Tuning a nanobody against Gar1

How does a binder grip a surface where hydrophobic side chains lie among positive charges? This site on Gar1, an H/ACA RNA-protein complex protein from TACK group archaea, mixes valines and isoleucines with arginines and a lysine, so covering the former means accommodating the latter. All structures and effects here are computed, and real binding may differ.

Target: MSPRLVFNWVIVAILRRIGKILSAVPSGHFLASAEHVPKLGTLLFSSSGKELGRVEDVLGPVSSPFLLVRPHSNSVLPGAQLFVKRGRASERRNKIG

Starting nanobody: QVQLVESGGGLVQAGGSLTLSCVASGRTDSIYTVGWFRQAPGKEREFVAAISLSGGSTNYADSVKGRFTISRDDAKNTVYLQMNSLKPEETAVYYCAASDFITPTSDRDFYDYWGQGTQVTVSS

Backbone model:
Amino acid sequence: MSPRLVFNWVIVAILRRIGKILSAVPSGHFLASAEHVPKLGTLLFSSSGKELGRVEDVLGPVSSPFLLVRPHSNSVLPGAQLFVKRGRASERRNKIG
Amino acid sequence: QVQLVESGGGLVQAGGSLTLSCVASGRTDSIYTVGWFRQAPGKEREFVAAISLSGGSTNYADSVKGRFTISRDDAKNTVYLQMNSLKPEETAVYYCAASDFITPTSDRDFYDYWGQGTQVTVSS
Repeated sequence: MSPRLVFNWVIVAILRRIGKILSAVPSGHFLASAEHVPKLGTLLFSSSGKELGRVEDVLGPVSSPFLLVRPHSNSVLPGAQLFVKRGRASERRNKIG
Repeated sequence: QVQLVESGGGLVQAGGSLTLSCVASGRTDSIYTVGWFRQAPGKEREFVAAISLSGGSTNYADSVKGRFTISRDDAKNTVYLQMNSLKPEETAVYYCAASDFITPTSDRDFYDYWGQGTQVTVSS
């Protein structure tokens, strides 16, 4: 039964690049540049789909925004690209009725 | 859980003006950007304009800058596209789209909700 719990909801999450990691900051967060600014709380991923953290704040001028990211992993490297998952899995939902 | 409904399309002479409306309903508190895209027959859907509902910043395709204006009325959950000086090549189905991103991006892949479209026909 376990394969059905894993494979039926899926996955066609598409990673879209939104920026890159710049540095760690003293609070334990990391700072990132952003070409596309997500809402607060958005989960951020590596290019391989590893969850890296979530957006805690948006800083800087509108023309050059930065994200303050609460990390969910200790393996965050400056220069690494940041992604969001854009899934349309709910679109696979059949109509009921 | 967001529904978008476009209106205001129709036939207009070249050089004329038209205002499109996009009314949002459902869980609209999760929407931070509304954009307009258009698709002419046989062509890919292309970006027209977008507005951030968080701060009001806008983004326009180069081809429409100075002629089109995107605006919003938060009390009506409505975004407008004012189109002036219309050209025959702007004949297309115009789609409203919504995103939970704050940046008014031109990348259609960031928009999760789409309306059914409204036809705009510009006669020469």

Numbering is sequential along each chain rather than by an antibody scheme. The nanobody binds mainly through CDR3, which spans the target's loop from His36 to Lys39 and the neighbouring strands. Each step changes the nanobody and is compared with the reference, the best design so far.

What happens on changing threonine 103 to isoleucine, in CDR3? Result: this is expected to reduce affinity greatly. Threonine rests against target His36 and hydrogen bonds to the backbone of Val37. Isoleucine has no hydroxyl to offer, which may explain why no reliable binding pose emerges.

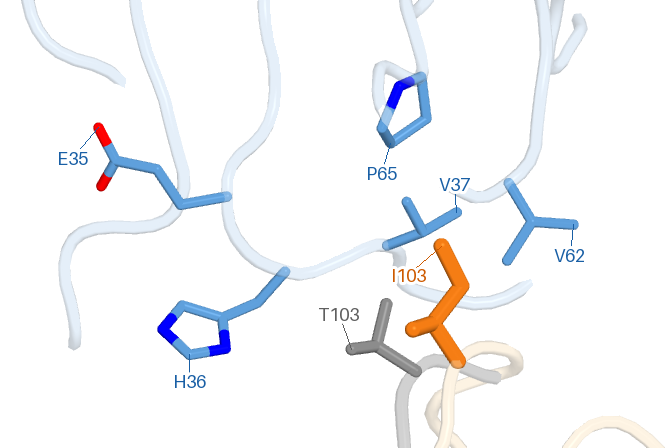
Threonine 103 to isoleucine near target His36 and Val37, with the old side chain gray, the new one orange and target residues blue. The close-ups each come from a single predicted structure, whose polar contacts are dashed; a bond that most other predictions lack is treated as absent in the text.

What about tyrosine 32 to glutamine in CDR1, with aspartate 112 to tryptophan in CDR3? Result: predicted affinity hardly moves, and the reference stays. Glutamine keeps tyrosine's contact with target Lys39. Tryptophan lies against target Arg86, perhaps compensating for aspartate's lost salt bridge.

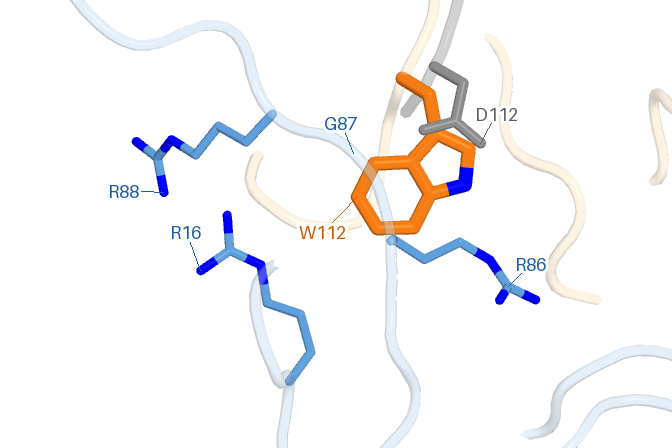
Aspartate 112 to tryptophan, with target Arg16, Arg86 and Arg88.

How does isoleucine 102 to valine fare alongside threonine 103 to aspartate? Result: the pair is expected to reduce affinity. Both keep their hydrogen bonds to target Val37, but the shorter valine stops packing against Val37 and Pro38, while aspartate brings a charge beside Val37. Either could be responsible.

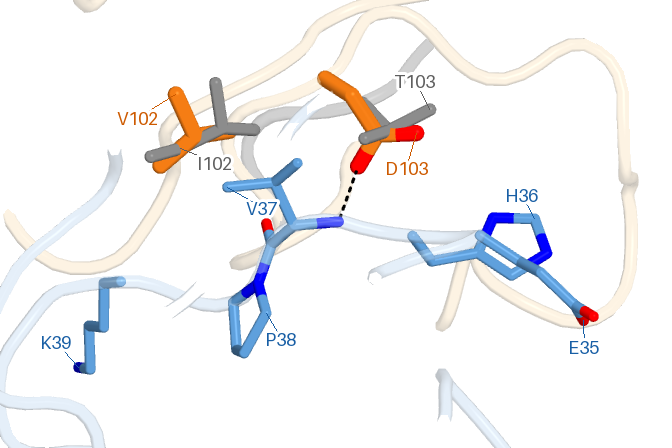
Isoleucine 102 to valine and threonine 103 to aspartate, along target Glu35 to Lys39.

And threonine 103 to serine? Result: serine is expected to enhance affinity, and joins the reference. It retains the hydrogen bond to the target's Val37 backbone and nestles against Val37 instead of His36. Shedding the methyl group plausibly lets the hydroxyl fit more comfortably.

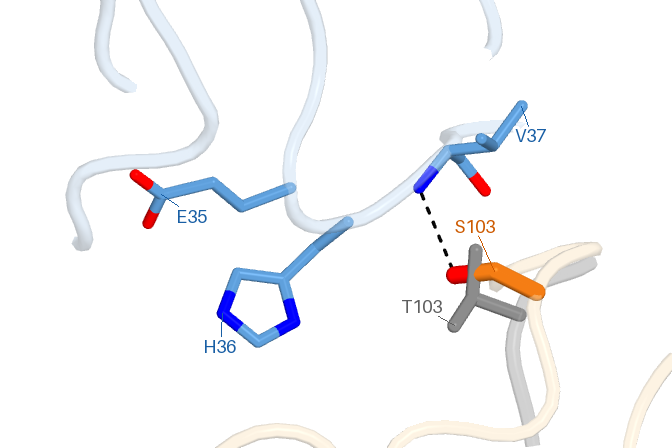
Threonine 103 to serine, beside target Glu35, His36 and Val37.

What does phenylalanine 110 to isoleucine do in CDR3? Result: a large reduction in affinity is expected. Phenylalanine covers target Arg16, Ile18 and His36, and its backbone hydrogen bonds to Arg86. With isoleucine the complex cannot be placed confidently, perhaps because branching next to the backbone fits poorly here.

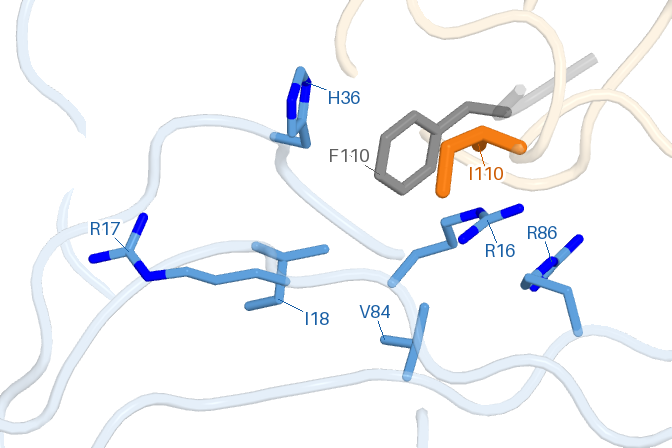
Phenylalanine 110 to isoleucine, among target Arg16, Ile18, His36 and Arg86.

What comes of serine 103 to aspartate? Result: the change is expected to reduce affinity. Aspartate keeps serine's contacts with target Val37 and adds a hydrogen bond to His36. The cost of partly burying a charge may outweigh that gain.

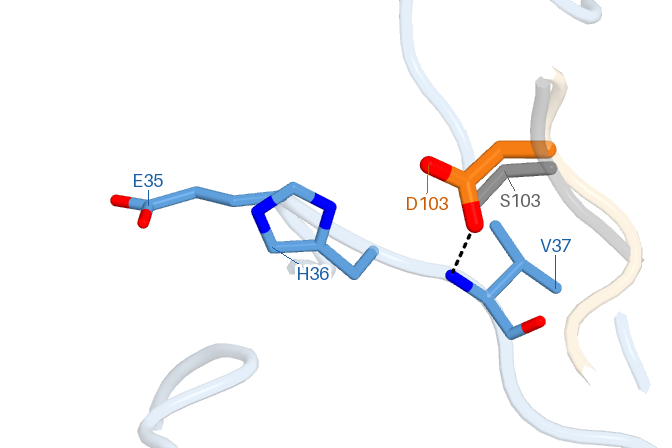
Serine 103 to aspartate, beside target Glu35, His36 and Val37.

How about aspartate 100 to glutamate, in CDR3? Result: expected affinity falls. Aspartate forms a salt bridge with target Arg86, whereas the longer glutamate pairs with Lys39. Although the nanobody's Asp107 gains a bridge to target Arg16, the link to Arg86 seems to matter more.

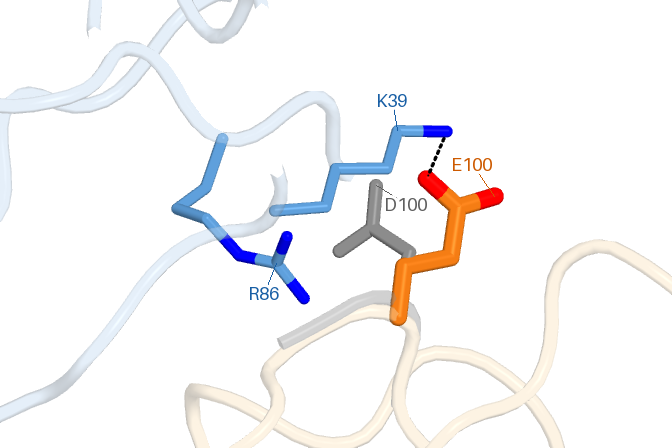
Aspartate 100 to glutamate, with target Lys39 and Arg86.

What follows from phenylalanine 110 to tyrosine? Result: the model predicts sharply reduced affinity. Tyrosine still touches target Arg16 and His36 and hydrogen bonds to the backbone of Arg17, but loses Ile18 and the bond to Arg86. Satisfying the added hydroxyl may pull the residue out of place.

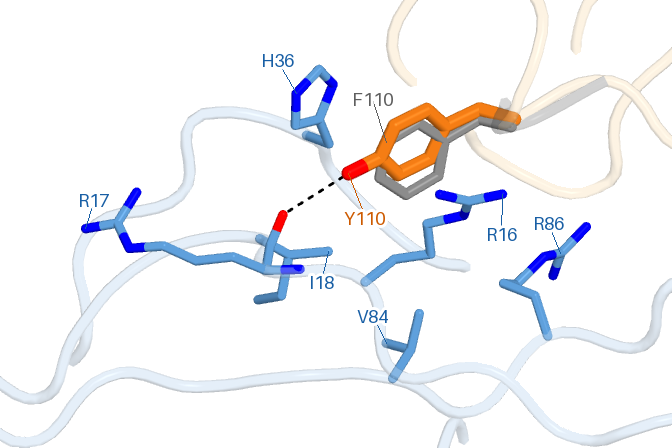
Phenylalanine 110 to tyrosine, among target Arg16, Arg17, Ile18 and His36.

And phenylalanine 101 to isoleucine, also in CDR3? Result: this is expected to reduce affinity. Isoleucine holds on to target His36, Val37 and Pro38 but no longer reaches Ile18, Val84 or Arg86, and the nanobody's Ile102 stops packing against Val37. Its Phe110 picks up Arg86, yet a broad ring at 101 appears necessary to span both loop and strands.

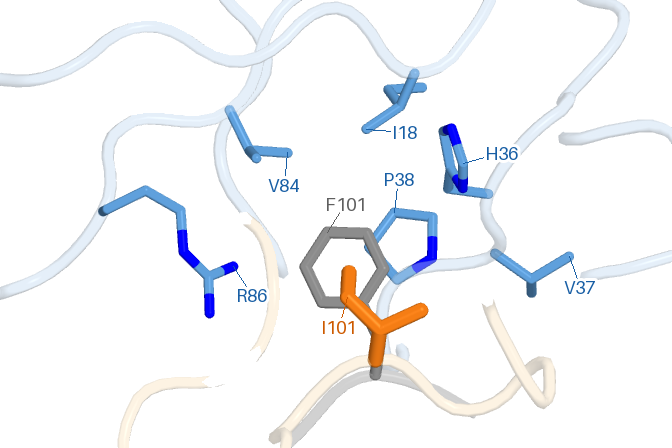
Phenylalanine 101 to isoleucine, with target Ile18, His36, Val37, Pro38 and Val84.

What about serine 57 to alanine in CDR2, with serine 99 to glycine in CDR3? Result: together they are expected to reduce affinity greatly. Position 57 only grazes target Val62 and position 99 has no lasting target contact, before or after. The contacts do not explain the loss, though glycine might loosen CDR3.

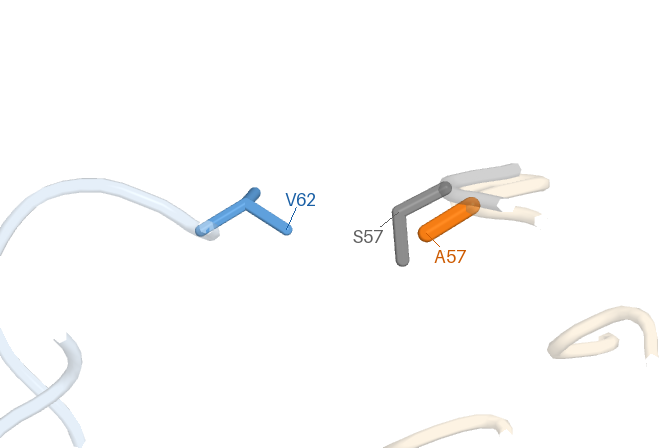
Serine 57 to alanine, near target Val62.

What is the effect of aspartate 112 to serine? Result: predicted affinity drops steeply, and no dependable pose remains. Aspartate's salt bridge with target Arg86 is gone. Serine probably lacks both the charge to pair with that arginine and the bulk to lie against it as tryptophan does.

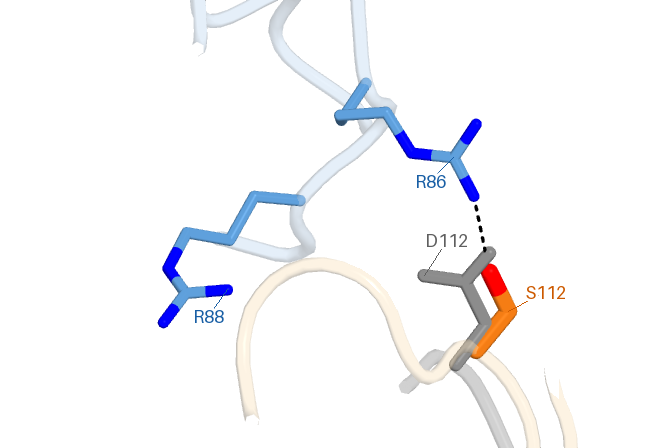
Aspartate 112 to serine, near target Arg86 and Arg88.

How does isoleucine 102 to tyrosine combine with phenylalanine 110 to leucine? Result: the pair is expected to enhance affinity, and both changes enter the reference. Tyrosine preserves isoleucine's contacts with target Val37, Pro38 and Lys39, extends to Val58, and hydrogen bonds to the backbone of Leu40. Leucine keeps target Arg16 and His36 but gives up Ile18 and the bond to Arg86, so losing those is evidently survivable. The nanobody's Asp107 and Asp109 gain salt bridges to target Arg16 and Arg88, respectively. Neither change can be credited alone.

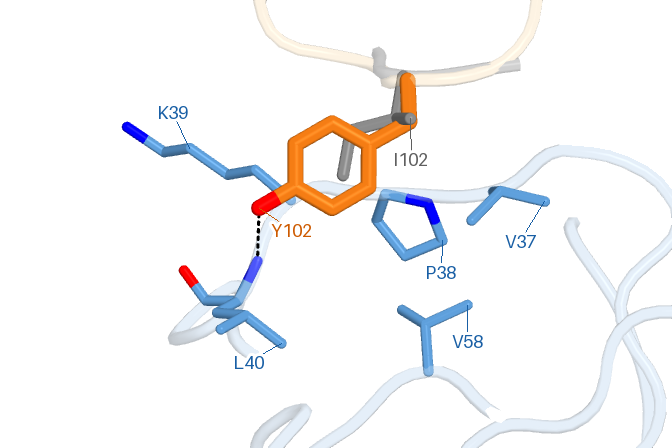
Isoleucine 102 to tyrosine, with target Val37 to Leu40 and Val58.

What happens with tyrosine 32 to lysine and aspartate 100 to glutamate? Result: much weaker binding is predicted, with no trustworthy pose. Both original residues touch target Lys39, and aspartate here forms salt bridges with it and Arg86. Glutamate is already unfavorable alone, and a lysine near Lys39 may add repulsion.

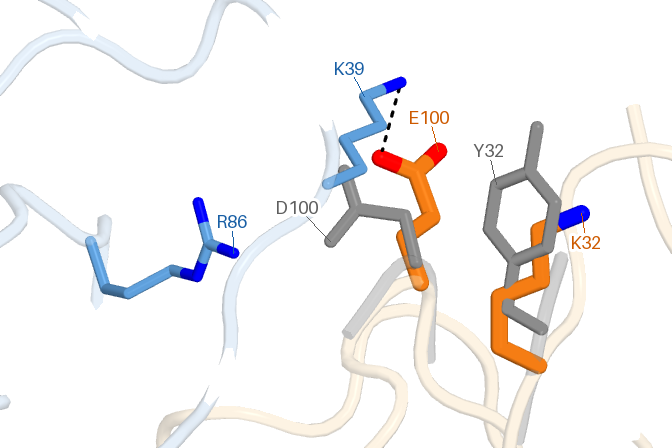
Tyrosine 32 to lysine and aspartate 100 to glutamate, near target Lys39 and Arg86.

And tyrosine 32 to aspartate, with arginine 108 to valine in CDR3? Result: these are expected to reduce affinity substantially. Despite its complementary charge, aspartate loses tyrosine's contact with target Lys39, possibly because it is too short. Neither residue at 108 touches the target consistently, although an indirect effect remains possible.

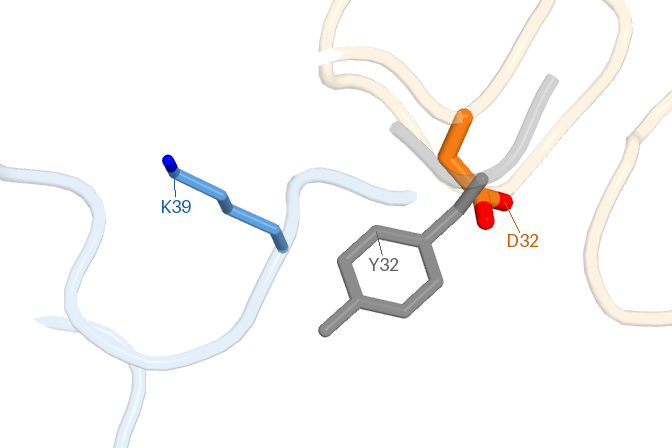
Tyrosine 32 to aspartate, near target Lys39.

What do serine 99 to threonine and arginine 108 to proline bring? Result: they are expected to leave affinity about the same, and are not kept. Neither original residue has a stable target contact. Threonine just brushes target Arg86, and proline adds no lasting contact.

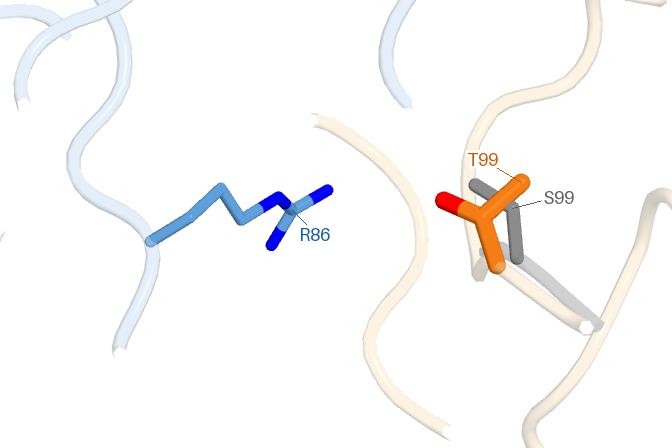
Serine 99 to threonine, near target Arg86.

How does serine 57 to isoleucine fare? Result: no appreciable change in affinity is expected, so serine stays. Isoleucine makes a hydrophobic contact with target Val62 that serine lacks, but it seems too peripheral to count.

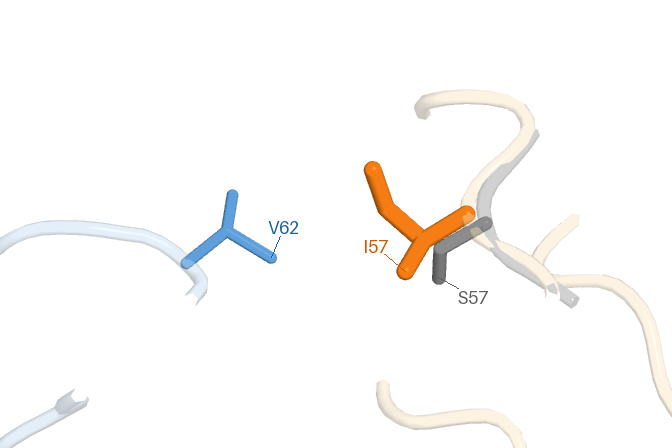
Serine 57 to isoleucine, near target Val62.

What about arginine 108 to lysine? Result: predicted affinity is essentially unchanged, and the reference stands. Lysine keeps the positive charge and only skims target Arg88, where arginine makes no regular contact.

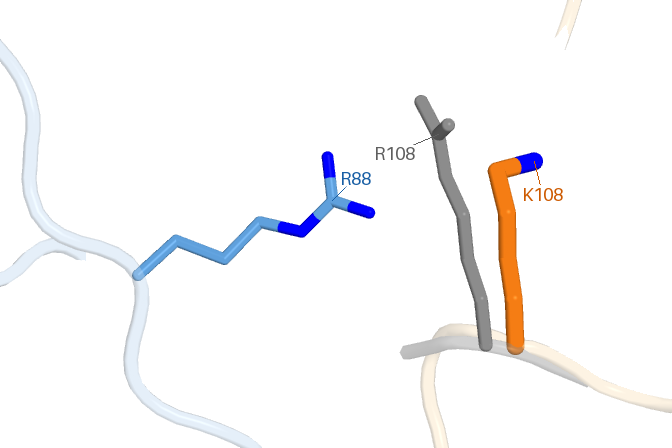
Arginine 108 to lysine, near target Arg88.

The best design overall carries isoleucine 102 to tyrosine, threonine 103 to serine and phenylalanine 110 to leucine. It is expected to enhance affinity greatly over the start, though its modelled interface is only moderately confident.

Final nanobody: QVQLVESGGGLVQAGGSLTLSCVASGRTDSIYTVGWFRQAPGKEREFVAAISLSGGSTNYADSVKGRFTISRDDAKNTVYLQMNSLKPEETAVYYCAASDFYSPTSDRDLYDYWGQGTQVTVSS

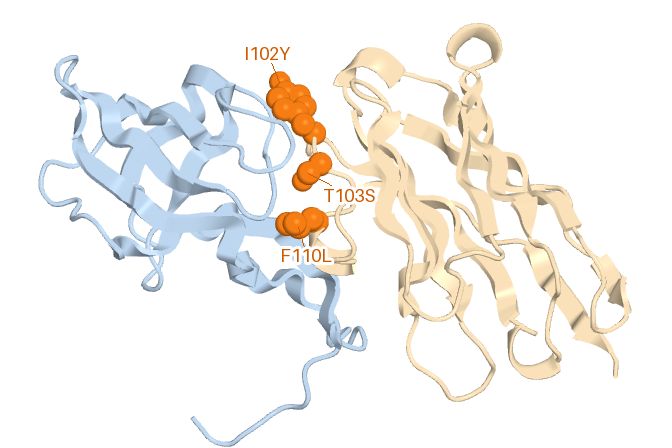
The whole final complex, with the target pale blue, the nanobody pale orange and the changed side chains as orange spheres.

For this target, the predictions favor a CDR3 with an aromatic centre and acidic flanks. Phenylalanine at 101 links the target's loop to Ile18 and Val84. Tyrosine at 102 follows that loop and bonds to its backbone, in a design that also has leucine at 110 against target Arg16 and His36. Position 103 does best with serine's small, neutral hydroxyl, while the nanobody's Thr105 hydrogen bonds to target His36. Aspartates at 100, 107, 109 and 112 meet the target's Lys39, Arg16, Arg86 and Arg88, and the nanobody's Tyr32 rests against Lys39.

The predictions argue against isoleucine at 101, 103 or 110, tyrosine at 110, aspartate at 103, glutamate at 100 and serine at 112. Charged residues at 32 and glycine at 99 are also suspect, though each appears only alongside another change. Positions 57 and 108 seem to offer little to gain.